Biochemist: The target is the transcriptional regulator MraZ from Syntrophotalea carbinolica: MRFKGEFFNAIDAKGRASIPAKFRETLSSVYGDERLIVTQSDGGLAAYPYQEWHKMLERVEALPSNDLKEAINLAIISPAVECSFDKQGRIQLPKAQRCYAGLESEIREIVVVGAIDKIMIWNRTKHIERREQAEAFLRAQSQELKNLGF

The starting design is a 72-residue minibinder: SYFEIFSYVISMAWLNELPLFALFKEFKNEGVNLEEFLREFFKGNPYKFELYMKEVRKFLAREAAEARRRGQ

How does it sit on the target?

Structural biologist: All the structures and binding changes here are computed predictions, not measurements. The binder's first helix lays Y8, V9 and M12 against a largely hydrophobic surface formed by target M56, R59, V60, L68 and I72. Binder W14, in the following loop, meets target D42 and M120. The second helix covers target L68, A71, I72, L74 and A75, while the fourth rests on target A134 and F137. Each mutant is compared with the template, meaning the best design so far.

Biochemist: Does the replacement Y8F in the binder strengthen binding?

Structural biologist: Yes, it is predicted to. Tyrosine touches target M56 and R59 and hydrogen-bonds to the M56 backbone. Phenylalanine gives up that bond but adds target V60 and L63, and the backbone of binder residues 14 to 16 gains hydrogen bonds to target D42. Without its hydroxyl, the ring probably settles better among nonpolar side chains. F8 enters the template.

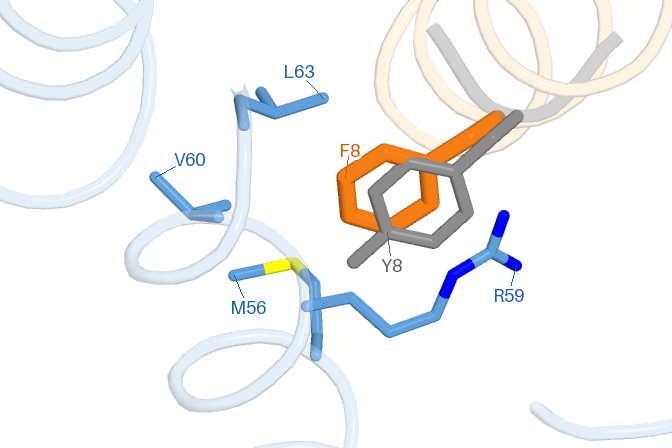
Y8F, with the old side chain gray, the new one orange, and target M56, R59, V60 and L63 blue. Here and below, any dashes link polar atoms that lie close in one sampled model; the description keeps to bonds found in a majority of the models.

Biochemist: What is the expected outcome of F8W?

Structural biologist: Binding is likely impaired. Tryptophan reaches target I72 but leaves M56, and binder I5, P19 and L23 lose contact with target P64, A75 and L68, respectively. The larger ring may disturb the seating of both helices, and F8 stays.

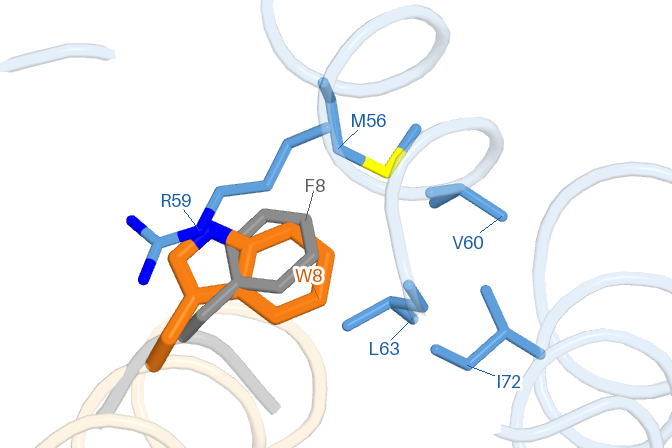
F8W beside target M56, R59, V60, L63 and I72.

Biochemist: Does binding rise after A22G?

Structural biologist: No, predicted binding falls sharply. Alanine in the second helix rests against target L68, whereas the glycine mutant cannot be placed reliably. Removing the methyl group plausibly costs both packing and helix stability. A22 remains.

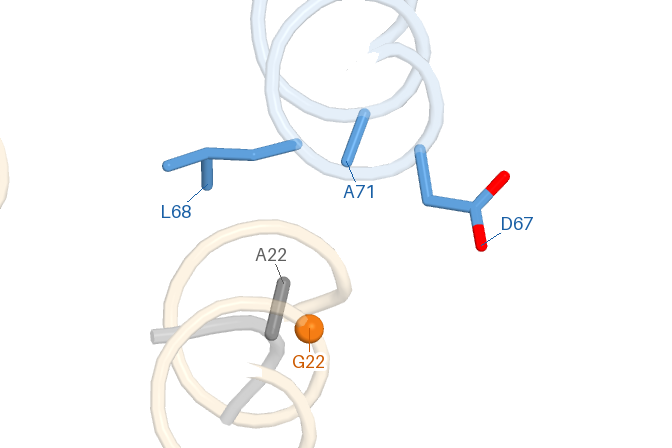
A22G near target D67, L68 and A71.

Biochemist: Is the I5V mutant a better binder than the template?

Structural biologist: No, they are predicted to be on par. Isoleucine in the first helix contacts target P64, while the shorter valine only grazes target L63 and L68. The P64 contact seems to matter little, and the template keeps I5.

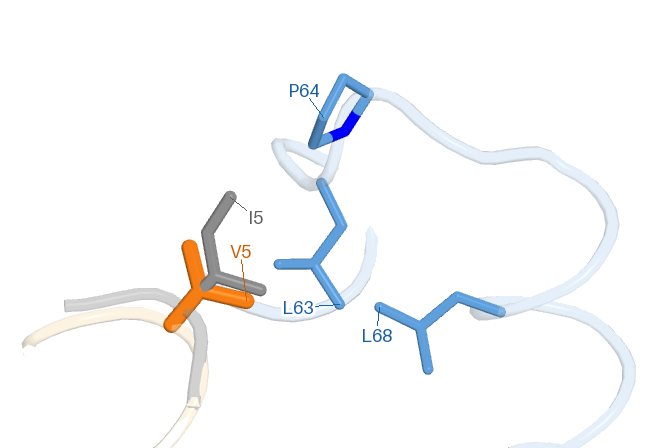
I5V with target L63, P64 and L68.

Biochemist: Does M12Y strengthen binding?

Structural biologist: No, modelled binding gets far weaker. Methionine lies among target M56, V60 and I72, with its backbone hydrogen-bonded to target S41. The mutant has no dependable bound structure, so I can only infer that a rigid ring with a polar tip fits this space badly. It is set aside.

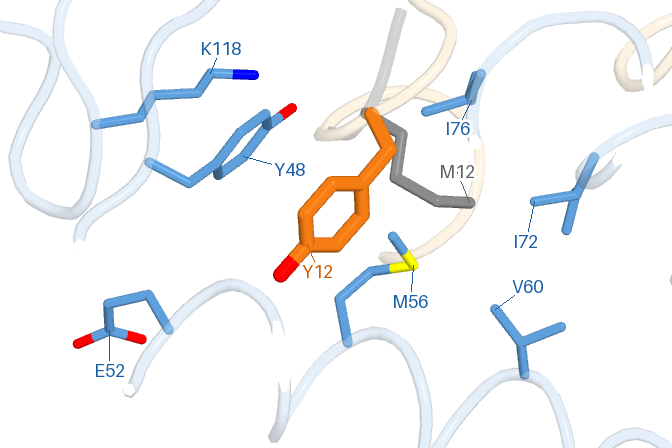
M12Y amid target residues including M56, V60 and I72.

Biochemist: What should we expect from M12I?

Structural biologist: Binding is likely much improved. Isoleucine keeps target M56, I72 and the backbone bond to S41, though it lets go of V60. Binder A13 now meets target I76, and binder P19 meets target A71. A compact, branched hydrophobe may let the neighboring surfaces fit more closely. I12 is carried forward.

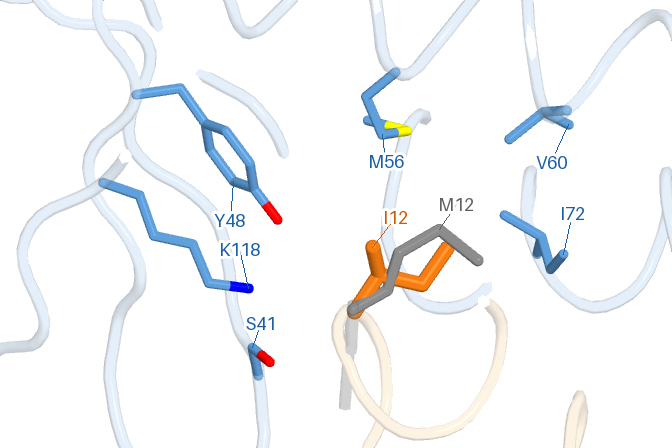
M12I amid target residues including S41, M56, V60 and I72.

Biochemist: Does binding rise with P19V?

Structural biologist: Yes, it rises in the prediction. Proline in the second helix touches target A71, I72 and A75. Valine retains A71 and I72, and binder V9 picks up target L63. Those contacts hardly explain the gain, but restoring a backbone NH may steady the helix while keeping this position nonpolar. V19 joins the template.

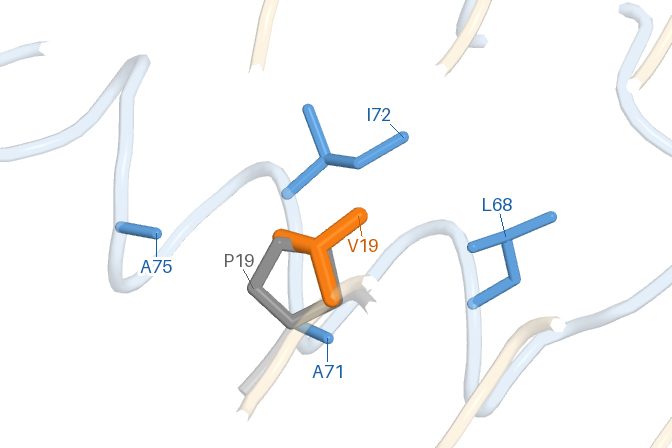
P19V facing target L68, A71, I72 and A75.

Biochemist: On this template, does I5V make a better binder?

Structural biologist: No, the two are computed to be about equal. Isoleucine's contact with target P64 gives way to a glancing one with target L63. The extra carbon again looks dispensable, but removing it brings no advantage, so I5 stays.

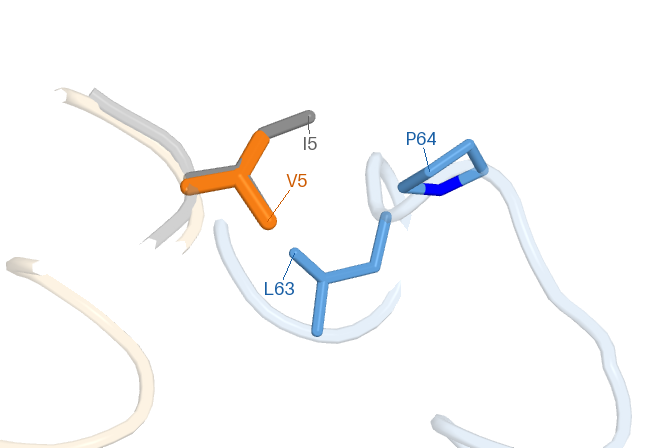
I5V next to target L63 and P64.

Biochemist: Does V9L strengthen the interaction?

Structural biologist: No, it is predicted to become much weaker. Valine in the first helix sits against target L63 and L68, while leucine shifts to L68 and I72. Binder L15 and N16 gain backbone bonds to target D42, without rescuing it. Both side chains are hydrophobic, so leucine's length or branching is the likely problem. V9 is retained.

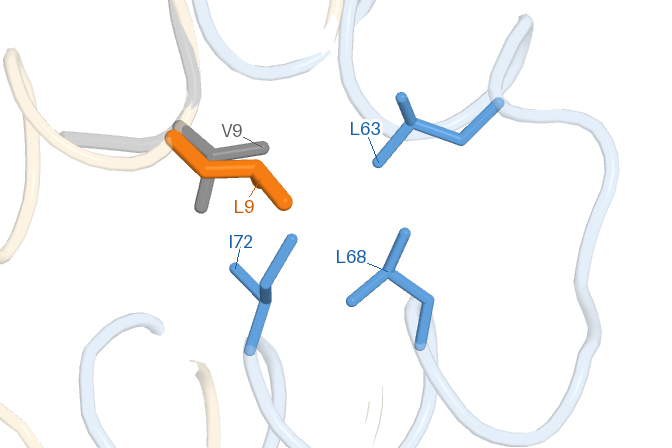
V9L against target L63, L68 and I72.

Biochemist: How is F8R expected to compare with the template?

Structural biologist: Likely severely impaired. Arginine hydrogen-bonds to the backbone of target A62 and keeps L63, but abandons M56, R59 and V60. Despite some new contacts elsewhere, binder S11 and I12 lose their backbone bonds to target K118 and S41. A flexible, charged chain seems a poor substitute for a ring on this patch. F8 stays.

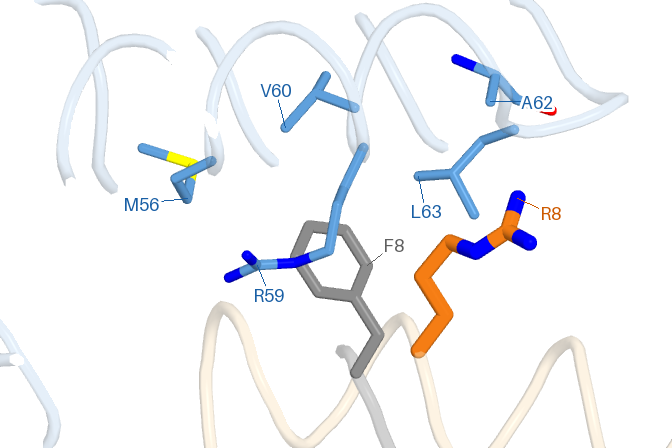
F8R with target M56, R59, V60, A62 and L63.

Biochemist: Does binding go up after E50L?

Structural biologist: No, computed binding falls. Glutamate in the fourth helix lies against target F137. Leucine keeps that contact and adds target Q141, which binder P46 loses, while binder Y47 gains target L138. The contacts offer no clear reason for the drop. The template keeps E50.

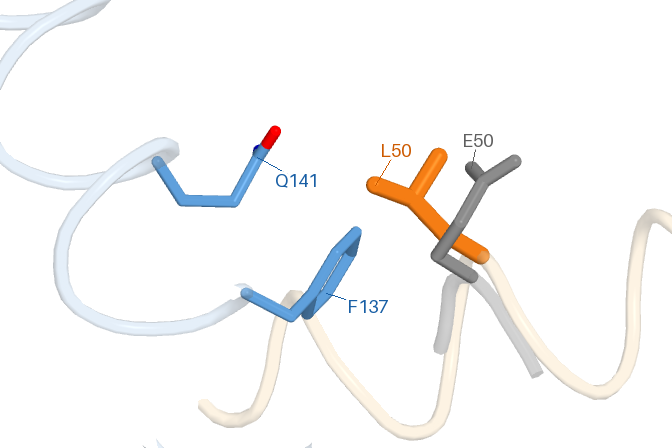
E50L beside target F137 and Q141.

Biochemist: Is the N16Y version a better binder?

Structural biologist: No, it is predicted to be a poorer one. This loop asparagine only brushes target A75. Tyrosine makes fuller contact there, but binder L18 comes away from target L74. The ring may displace the start of the second helix, or asparagine may suit the turn better. N16 remains.

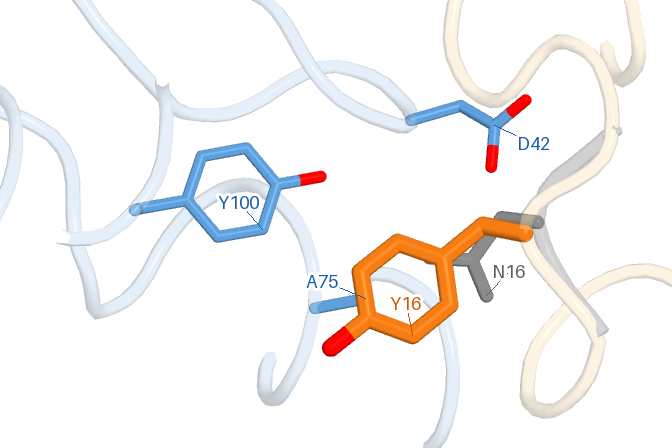
N16Y near target D42, A75 and Y100.

Biochemist: Does E26Y strengthen binding?

Structural biologist: Yes, modelled binding is stronger. Glutamate in the second helix touches target S65, and tyrosine extends that contact to target P64. Aromatic rings often stack well against proline, which may account for the benefit at this target loop. Y26 becomes part of the template.

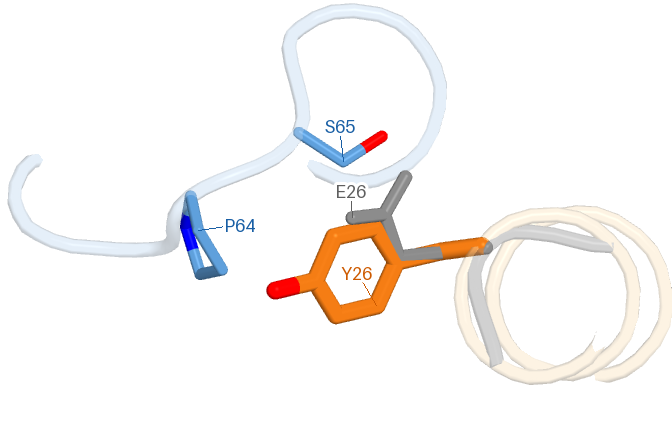
E26Y alongside target P64 and S65.

Biochemist: What is the expected result of F8S?

Structural biologist: Binding is likely impaired. Phenylalanine spans target M56, R59, V60 and L63, whereas serine scarcely reaches R59 and L63. Binder I12 also trades target I72 for I76. A small polar group probably leaves the hydrophobic patch uncovered, and the replacement is dropped.

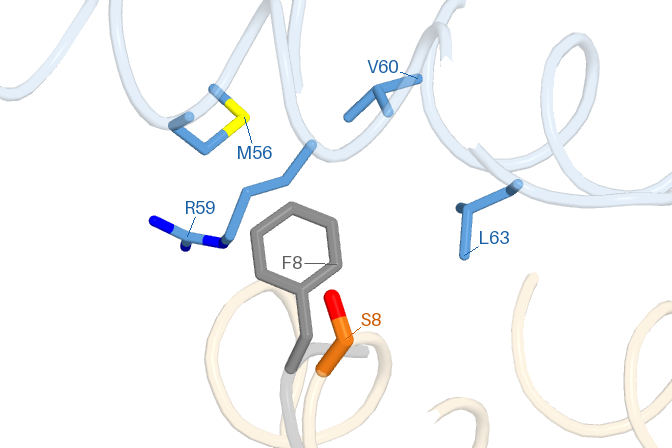
F8S with target M56, R59, V60 and L63.

Biochemist: Does binding rise after E4Q?

Structural biologist: No, it stays flat in the prediction. Glutamate in the first helix has only marginal contact with target R59, and glutamine has no lasting partner on the target. Any attraction between the opposite charges apparently contributes little. E4 stays.

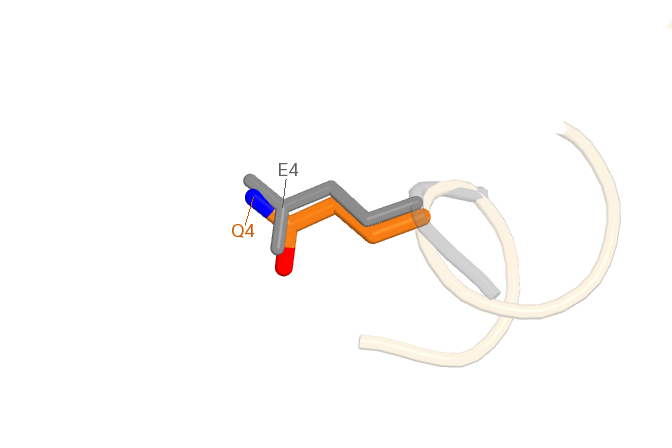
E4Q, with no target residue close enough to be drawn.

Biochemist: Does L18M give a better binder than the template?

Structural biologist: No, they are expected to be on par. Leucine in the second helix contacts target A71 and L74, and methionine reaches A75 as well. Its greater flexibility might offset that added contact. The template keeps L18.

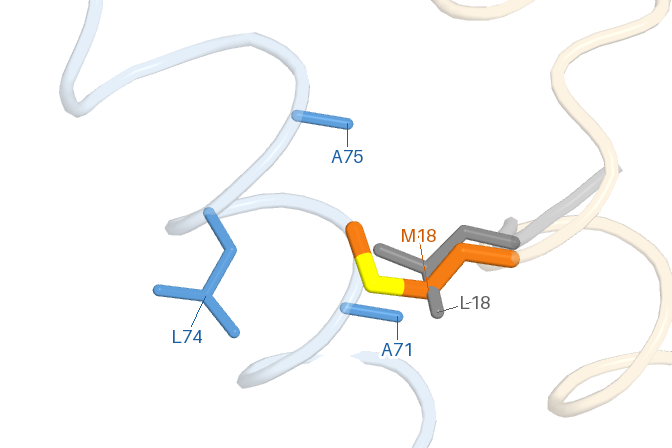
L18M facing target A71, L74 and A75.

Biochemist: With Y26 now in the binder, does F8R strengthen binding?

Structural biologist: No, predicted binding gets weaker. Arginine touches target R59 and L63 but loses the ring's contacts with M56 and V60. The binder's loop gains backbone bonds to target D42, while binder I12 loses its bond to target S41. Lost hydrophobic packing is again a plausible cause, perhaps along with repulsion from target R59. F8 remains.

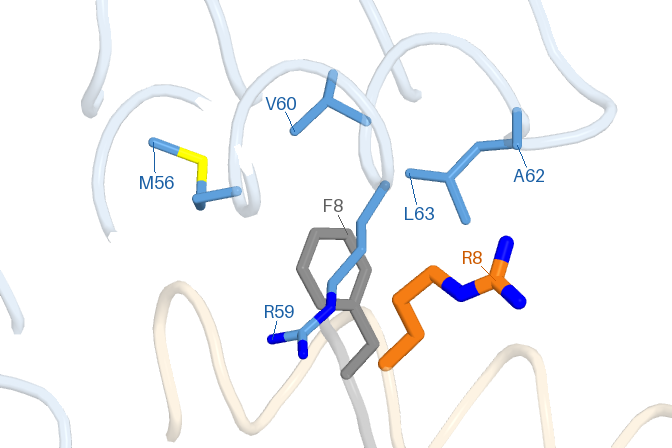
F8R among target M56, R59, V60, A62 and L63.

Biochemist: What outcome is expected for L18Y?

Structural biologist: Binding is likely comparable to the template's. Tyrosine merely skims target A71, where leucine rests against both A71 and L74. Since neither adding nor removing contacts here shifts the outcome, this position seems tolerant. L18 is retained.

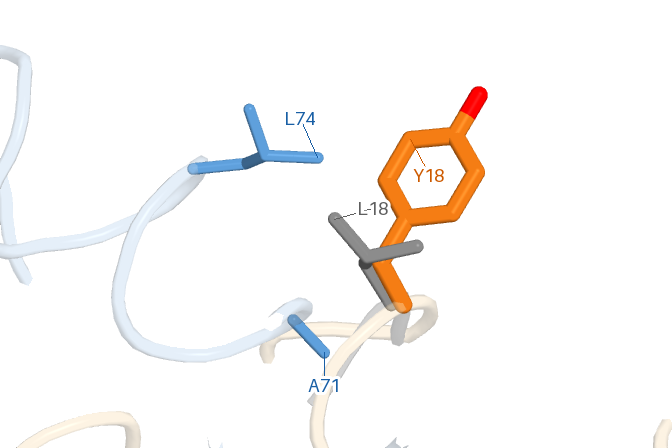
L18Y beside target A71 and L74.

Biochemist: Does binding increase with V19M?

Structural biologist: No, computed binding stays level. Methionine keeps valine's contacts with target A71 and I72 and adds A75 and I76. Binder I12 and W14 gain backbone bonds to target K118 and D42, but binder V9 loses target L63. Either nonpolar residue seems to serve in this helix, and V19 stays.

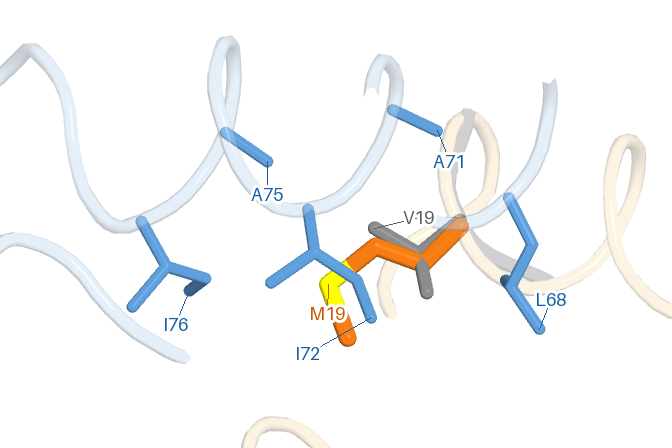
V19M with target L68, A71, I72, A75 and I76.

Biochemist: Which design comes out best overall?

Structural biologist: The one carrying Y8F, M12I, P19V and E26Y. It is predicted to bind far better than the starting design, with a confidently modelled interface: SYFEIFSFVISIAWLNELVLFALFKYFKNEGVNLEEFLREFFKGNPYKFELYMKEVRKFLAREAAEARRRGQ

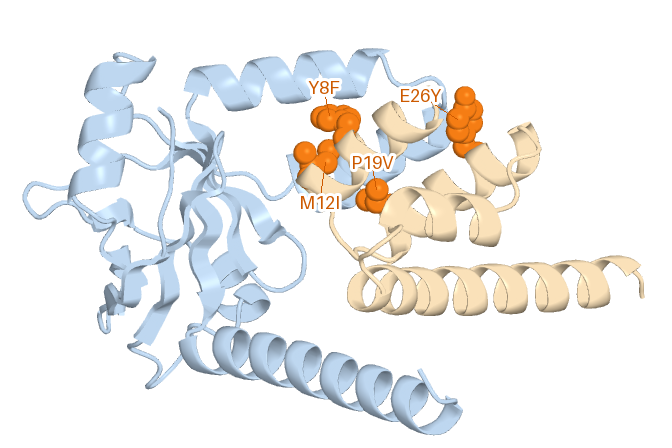
The whole final complex, with the target pale blue, the binder pale orange and the side chains that differ from the start as orange spheres.

Biochemist: So what does this target want from a binder?

Structural biologist: The predictions favor closely fitted hydrophobic side chains on the first helix, facing target M56, V60, L63, L68 and I72. That means phenylalanine at binder position 8, valine at 9 and isoleucine at 12, accompanied by backbone hydrogen bonds to target S41 and K118. On the second helix, they favor valine or methionine at 19, alanine at 22 against target L68, and tyrosine at 26 over target P64 and S65. Binder P46, Y47 and E50 complete the interface around target F137, while binder positions 4, 5 and 18 tolerate the replacements tried.

The predictions argue against polar, charged or oversized residues at binder position 8, and strongly against leucine at 9, tyrosine at 12 and glycine at 22. Tyrosine at 16 and leucine at 50 are also disfavored. Extra bulk or extra contacts alone do not reliably help, and what the predictions favor most is a nonpolar side chain whose shape matches its place in the central patch.